The target is a bacterial ADP-ribosylating transferase.

Target sequence: MSVLDTGPFFHGTKADLRIGDLLTAGFRSNYRDDVVMNHIYFTALPKGAGLAAEMAKGDGRPRVYIVEPTGEFENDPNVTDKKFPGNPTRSYRSTSPLKIVGELDRWEPYDPEFIQQLRARVETGMGEIIN

Starting minibinder: MDLVDYLKPYLSETQLKNFKKAIKEFKKSKSPDEKYNALQVIFIIQDDAIEKNGLDKKKVHNLLLEVIQ

Backbone model:
Amino acid sequence: MSVLDTGPFFHGTKADLRIGDLLTAGFRSNYRDDVVMNHIYFTALPKGAGLAAEMAKGDGRPRVYIVEPTGEFENDPNVTDKKFPGNPTRSYRSTSPLKIVGELDRWEPYDPEFIQQLRARVETGMGEIIN
Amino acid sequence: MDLVDYLKPYLSETQLKNFKKAIKEFKKSKSPDEKYNALQVIFIIQDDAIEKNGLDKKKVHNLLLEVIQ
Repeated sequence: MSVLDTGPFFHGTKADLRIGDLLTAGFRSNYRDDVVMNHIYFTALPKGAGLAAEMAKGDGRPRVYIVEPTGEFENDPNVTDKKFPGNPTRSYRSTSPLKIVGELDRWEPYDPEFIQQLRARVETGMGEIIN
Repeated sequence: MDLVDYLKPYLSETQLKNFKKAIKEFKKSKSPDEKYNALQVIFIIQDDAIEKNGLDKKKVHNLLLEVIQ
């Protein structure tokens, strides 16, 4: 697996995490042979993590953590390779947890009204409520 | 003047190609996840252009909302 970046890496969220915490995907224990593991996502670009933090669901404030992958990781196929050549967002995913190693205090938040309008556009295909 | 016309002088050929594709993908998709993935690409490219060229962030954001309504 080819990896373009060696760090530092960032993860945007509204969760209140502490240095040393392990951030896991919506991982399910393998009770039977048909359980599928999800991925945890991260980026080498603080601005990408800032957008993720702003767009995350929940009531907490947006946060950008500095993270270290604890295992192998790969390009995020949703925003890289054939879909967007060159991995323009420098986005990655892993099935292994991310370790929280710090938090960015200085990153540029977006206007809350602007984020609200973006969220409405994203969450609806259906967000254009008709009748 | 639309967003693509406004930003075009500030983008590389690769950035412009990806930017146009991301806008098209956003408008075409009916999936929130796919729309969000397109937005990631849009924002990285437009925020880079804003920062490097001292562009009016509010104007760019307003143009974006018009394009992706």

Every structure here, like every gain, loss or tie in binding, was estimated by computation rather than measured.

## Mutant F43R

The F43R mutant was predicted to bind far less tightly than the starting design and was dropped. Binder Phe43, on helix 3, had rested against target Leu51, Tyr110, Phe114 and Leu118. With arginine, no reliable complex emerged, probably because this hydrophobic patch cannot compensate for burying a charge.

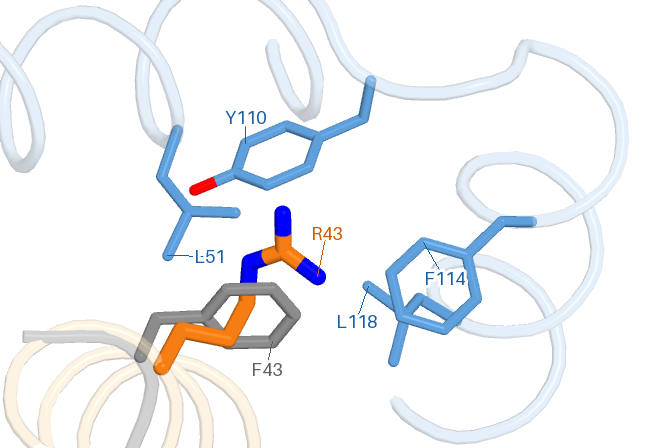
F43R laid onto the earlier pose, with the old side chain gray, the new one orange and target Leu51, Tyr110, Phe114 and Leu118 blue. Dashes in these pictures mark polar contacts in a single prediction; a bond that most other predictions lack is treated as absent in the text.

## Mutant E25D

Under E25D, the interaction was expected to be essentially unaffected, so the starting sequence remained the working design. On binder helix 2, Glu25 had only grazed target Lys83 and Phe84, and the shorter aspartate still brushed Phe84. There was apparently little to lose.

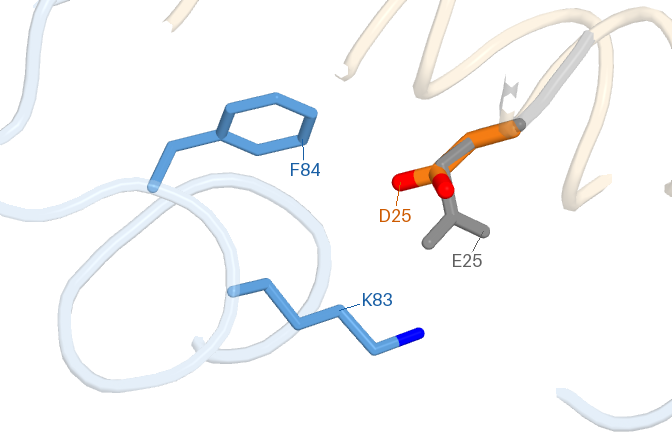
E25D beside target Lys83 and Phe84.

## Mutant I68Y

Upon I68Y, the complex was predicted to form less readily, and the swap was discarded. Ile68, on binder helix 4, had lightly touched target Leu118 and Arg121. Tyrosine leaned on Arg121, but binder Phe26 lost its own contact with that residue, suggesting an unprofitable trade.

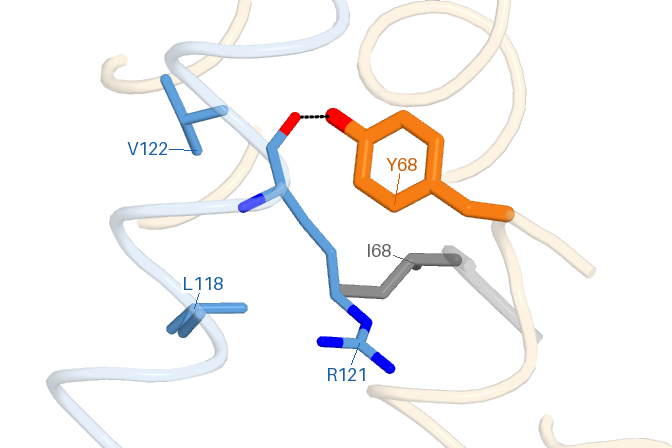
I68Y with target Leu118, Arg121 and Val122.

## Mutant K35D/K57R

Computed affinity following K35D/K57R turned out lower, and neither swap was kept. Binder position 35 still met target Val122, and position 57 retained its salt bridge to target Glu108. Elsewhere, binder His61 lost target Tyr110, while binder Leu64 and Ile68 gained contacts. These shifts did not clearly explain the decline.

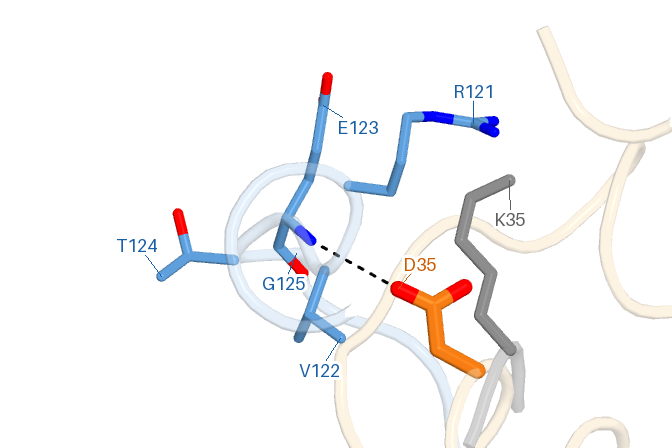
K35D beside the target stretch from Arg121 to Gly125.

## Mutant N37E/H61I

The modelled N37E/H61I complex held together less tightly than that of the working design, which stayed in place. Binder Glu37 kept target Val79, reached Asn78 and formed a salt bridge with Lys83. Binder Ile61, like the histidine, lay against target Tyr110 and Phe114. The contacts left this loss unexplained.

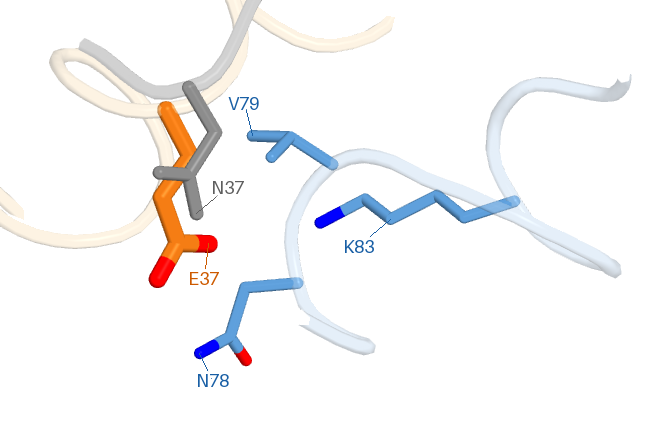
N37E with target Asn78, Val79 and Lys83.

## Mutant P32L

With P32L, the predicted interaction was about the same, and proline stayed. Near the start of binder helix 3, Pro32 had skimmed target Val122. Leucine reached target Tyr31, Arg32 and Met126, and binder Lys35 and Tyr36 also added contacts. Touching more of the target brought no evident benefit.

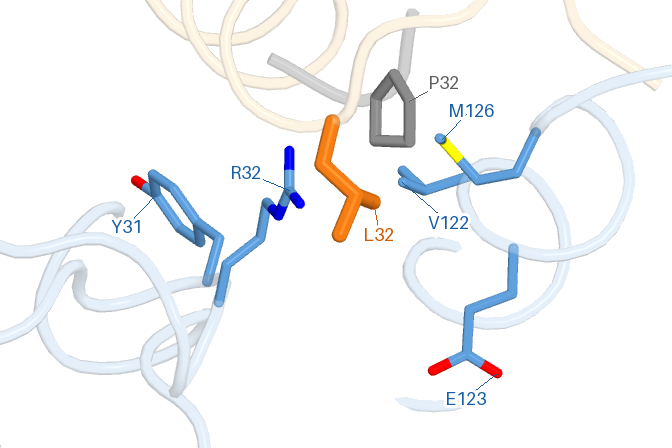
P32L with target Tyr31, Arg32, Val122 and Met126.

## Mutant L39D

Upon L39D, the complex was computed to form far less readily, and the swap was rejected. Leu39, on binder helix 3, had sat against target Leu118, whereas the mutant could not be placed with confidence. Stripping water from a carboxylate at this greasy surface was probably too costly.

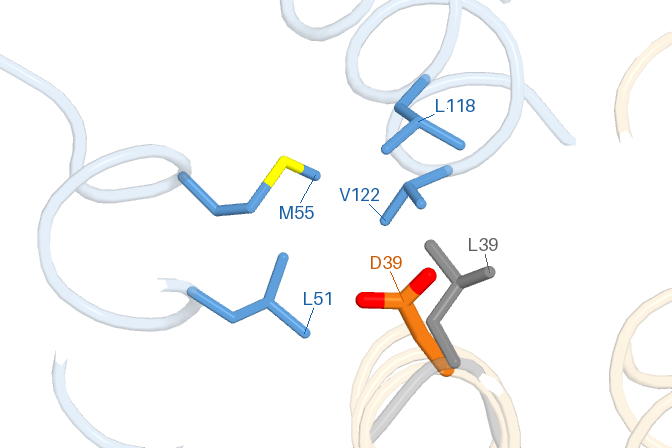
L39D laid onto the earlier pose, with target Leu51, Met55, Leu118 and Val122.

## Mutant A22L

Predicted affinity following A22L came out higher, and the swap entered the working design. On binder helix 2, both alanine and leucine met target Phe84, but the larger side chain plausibly covered the ring better. The gain came although binder Lys21 lost its packing against that ring and binder Ile44 left target Leu45.

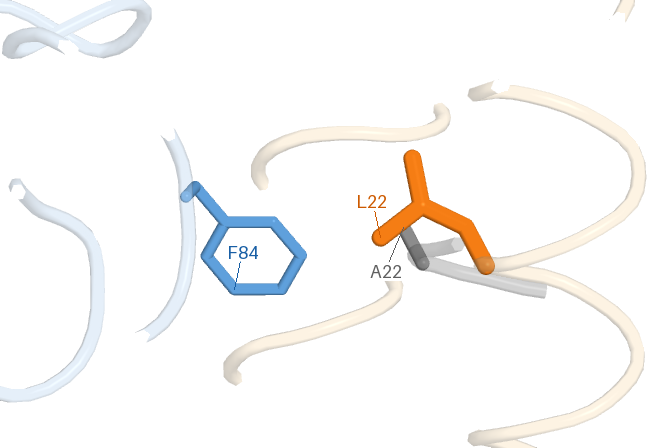
A22L beside target Phe84.

## Mutant F26V/L65F

The F26V/L65F mutant was predicted to bind far less tightly than the working design and was abandoned. Binder Phe26 had covered target Arg121 and Val122, while binder Leu65 had lain along target Phe114, Gln117, Leu118 and Arg121. No dependable binding arrangement remained. Valine may have left a gap, or phenylalanine may have crowded the target helix, but neither was tested alone.

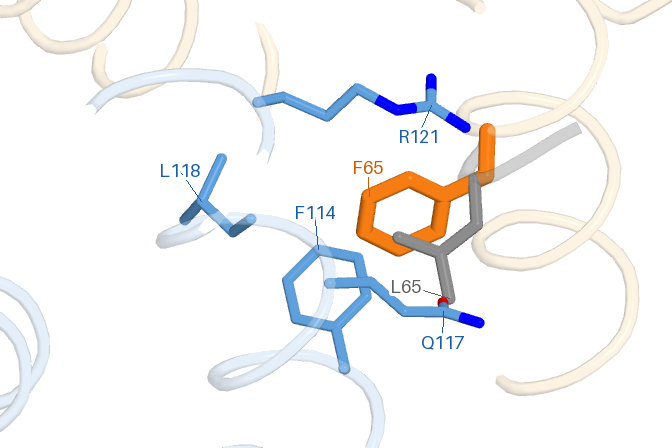
L65F with target Phe114, Gln117, Leu118 and Arg121.

## Mutant Q40R

Under Q40R, the modelled interaction was favoured, and the swap was carried forward. Gln40, on binder helix 3, had made only glancing contact with target Leu51, Val79, Thr89 and Ser91. Arginine formed a salt bridge with target Asp76, hydrogen-bonded to Ser91 and lay against Val79. Its length and positive tip appeared well matched to this partly acidic site.

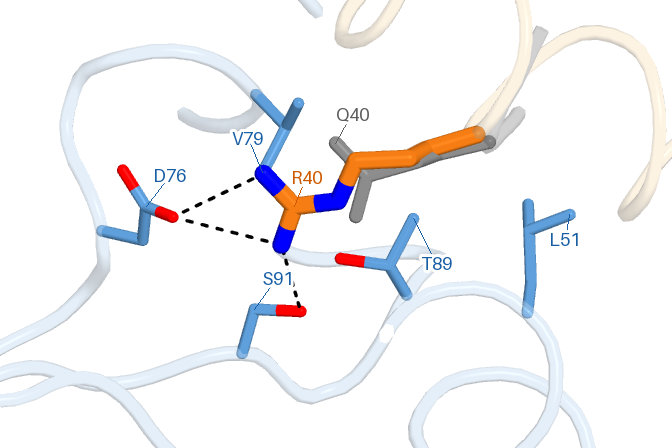
Q40R with target Leu51, Asp76, Val79, Thr89 and Ser91.

## Mutant P32S/F43L

Upon P32S/F43L, the complex was predicted to form more readily, and both swaps joined the working design. Where binder Pro32 had simply rested on target Val122, serine added hydrogen bonds to the target backbone at Val122 and Gly125, plus a main-chain bond with Met126. Binder Leu43 kept target Leu51 and Phe114 but gave up Tyr110 and Leu118, while binder Asp47 and Leu64 settled against target Tyr110 and Phe114, respectively. Either the new bonds or the repacking could have supplied the gain.

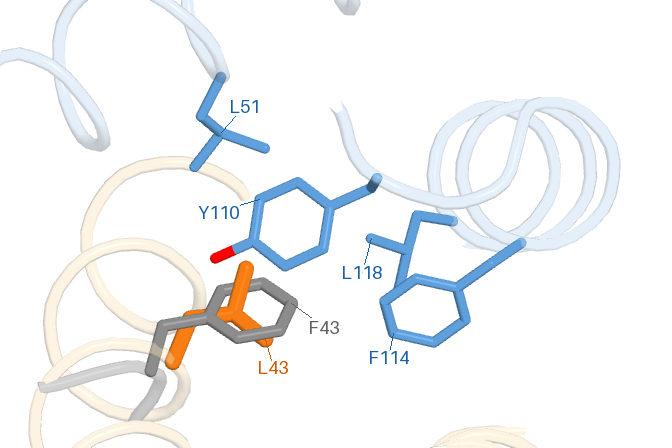
F43L with target Leu51, Tyr110, Phe114 and Leu118.

## Mutant R40E

Computed affinity following R40E turned out lower, so arginine stayed. Binder Glu40 touched target Leu51 and Thr89 but lost the links to Asp76, Val79 and Ser91, and a new hydrogen bond from binder Tyr36 to the backbone of target Ala52 did not compensate. Arginine had now outperformed both a neutral and an acidic residue, supporting a role for charge pairing.

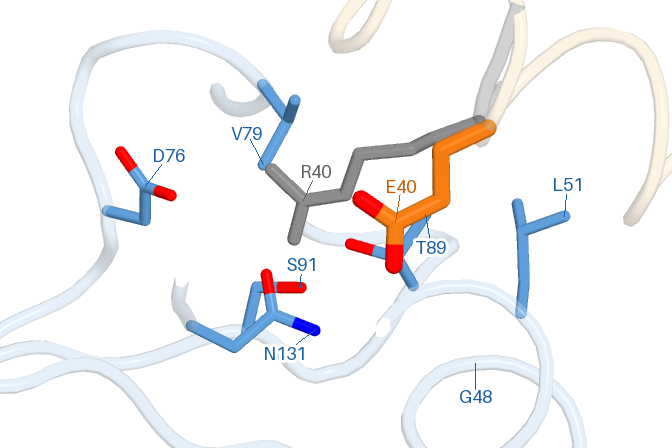
R40E with target Leu51, Asp76, Val79, Thr89 and Ser91.

## Mutant I44T

The I44T mutant was predicted to bind more tightly and became the working design. On binder helix 3, both side chains contacted target Thr89, and binder Val41 now did so too. Smaller and more polar, threonine may have let the helix sit more comfortably against this loop.

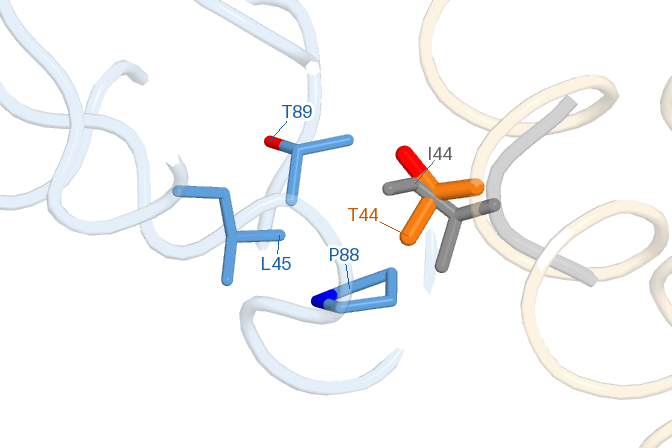
I44T with target Leu45, Pro88 and Thr89.

## Mutant N37R/I68D

Under N37R/I68D, the interaction was expected to be disfavoured, and the pair was set aside. Binder Arg37 kept target Asn78 and Val79 but brought a like charge near Lys82, while binder Asp68 retained little of isoleucine's contact with target Arg121. Among other shifts, binder Arg40 lost its salt bridge to target Asp76. Repulsion and lost packing could both have contributed.

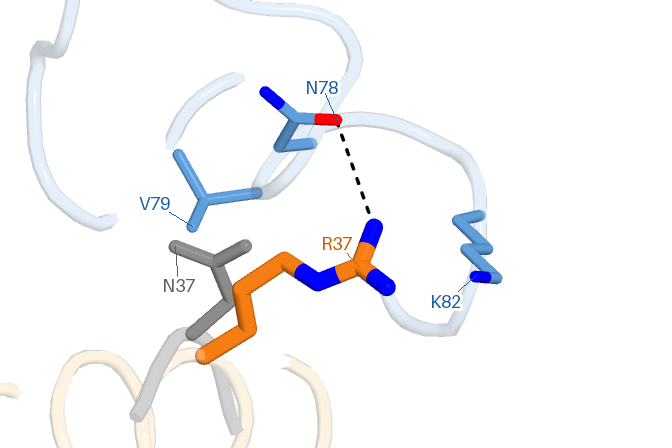
N37R with target Asn78, Val79 and Lys82.

## Mutant D33K

Upon D33K, the modelled complex formed about as readily, and the swap was not adopted. On binder helix 3, Asp33 had no lasting target contact, and lysine merely brushed target Asn78 and Glu128. Although binder Tyr36 picked up target Ile130, position 33 seemed too peripheral for its charge to matter.

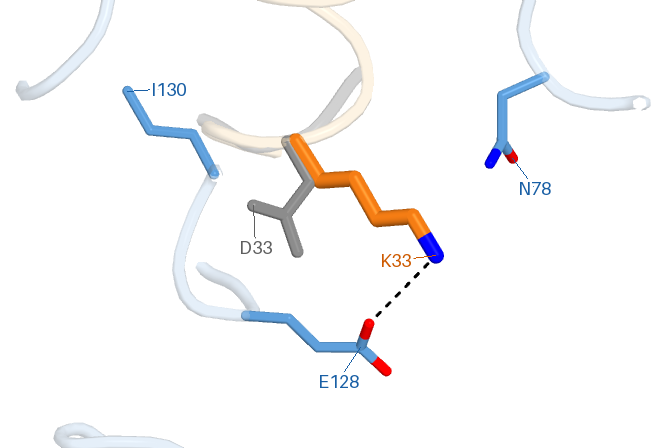
D33K with target Asn78, Glu128 and Ile130.

## Mutant H61N

Predicted affinity following H61N was essentially unchanged, and histidine remained. On binder helix 4, His61 had met target Tyr110 and Phe114, whereas asparagine met only Phe114. A ring at this position appeared dispensable.

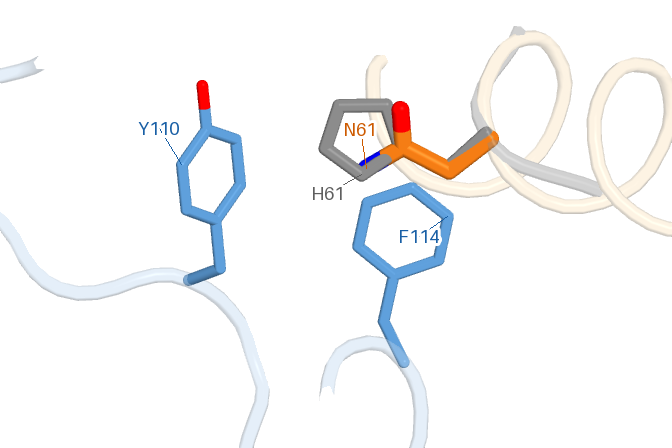
H61N beside target Tyr110 and Phe114.

## What the target wants

The best design combined A22L/P32S/Q40R/F43L/I44T and was predicted to bind far better than the start, with a confidently modelled interface.

Final sequence: MDLVDYLKPYLSETQLKNFKKLIKEFKKSKSSDEKYNALRVILTIQDDAIEKNGLDKKKVHNLLLEVIQ

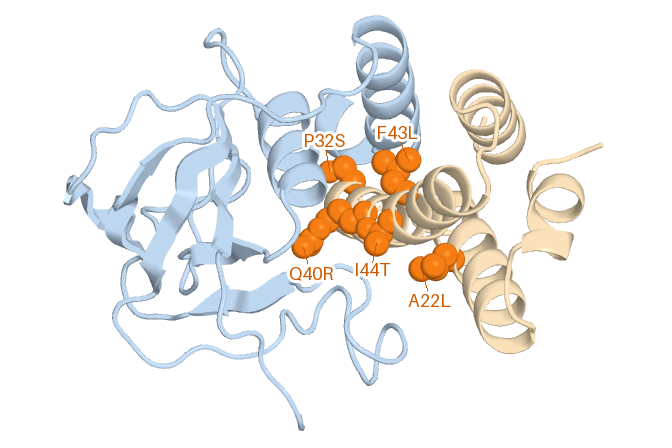
The whole final complex, with the target pale blue, the binder pale orange and side chains differing from the start as orange spheres.

The predictions favoured a hydrophobic centre, with binder Leu39 against target Leu118 and leucine or phenylalanine at binder position 43 against target Leu51 and Phe114. They also favoured keeping the binder pair Phe26 and Leu65 along the target helix bearing Arg121, with isoleucine at binder position 68.

Facing the target loops, the preferred binder residues were leucine at 22 for target Phe84, a long, positive arginine at 40 for target Asp76 and Ser91, and a small, polar threonine at 44 for target Thr89. Binder Ser32 was supported only together with Leu43, and its hydrogen bonds did not persist in the final model.

The predictions argued most strongly against putting charge at binder positions 39 or 43 and against F26V/L65F. They also disfavoured an acid at 40 and tyrosine at 68. The single swaps at 25, 32, 33 and 61 made little difference, and extra contacts alone were no guarantee of tighter predicted binding.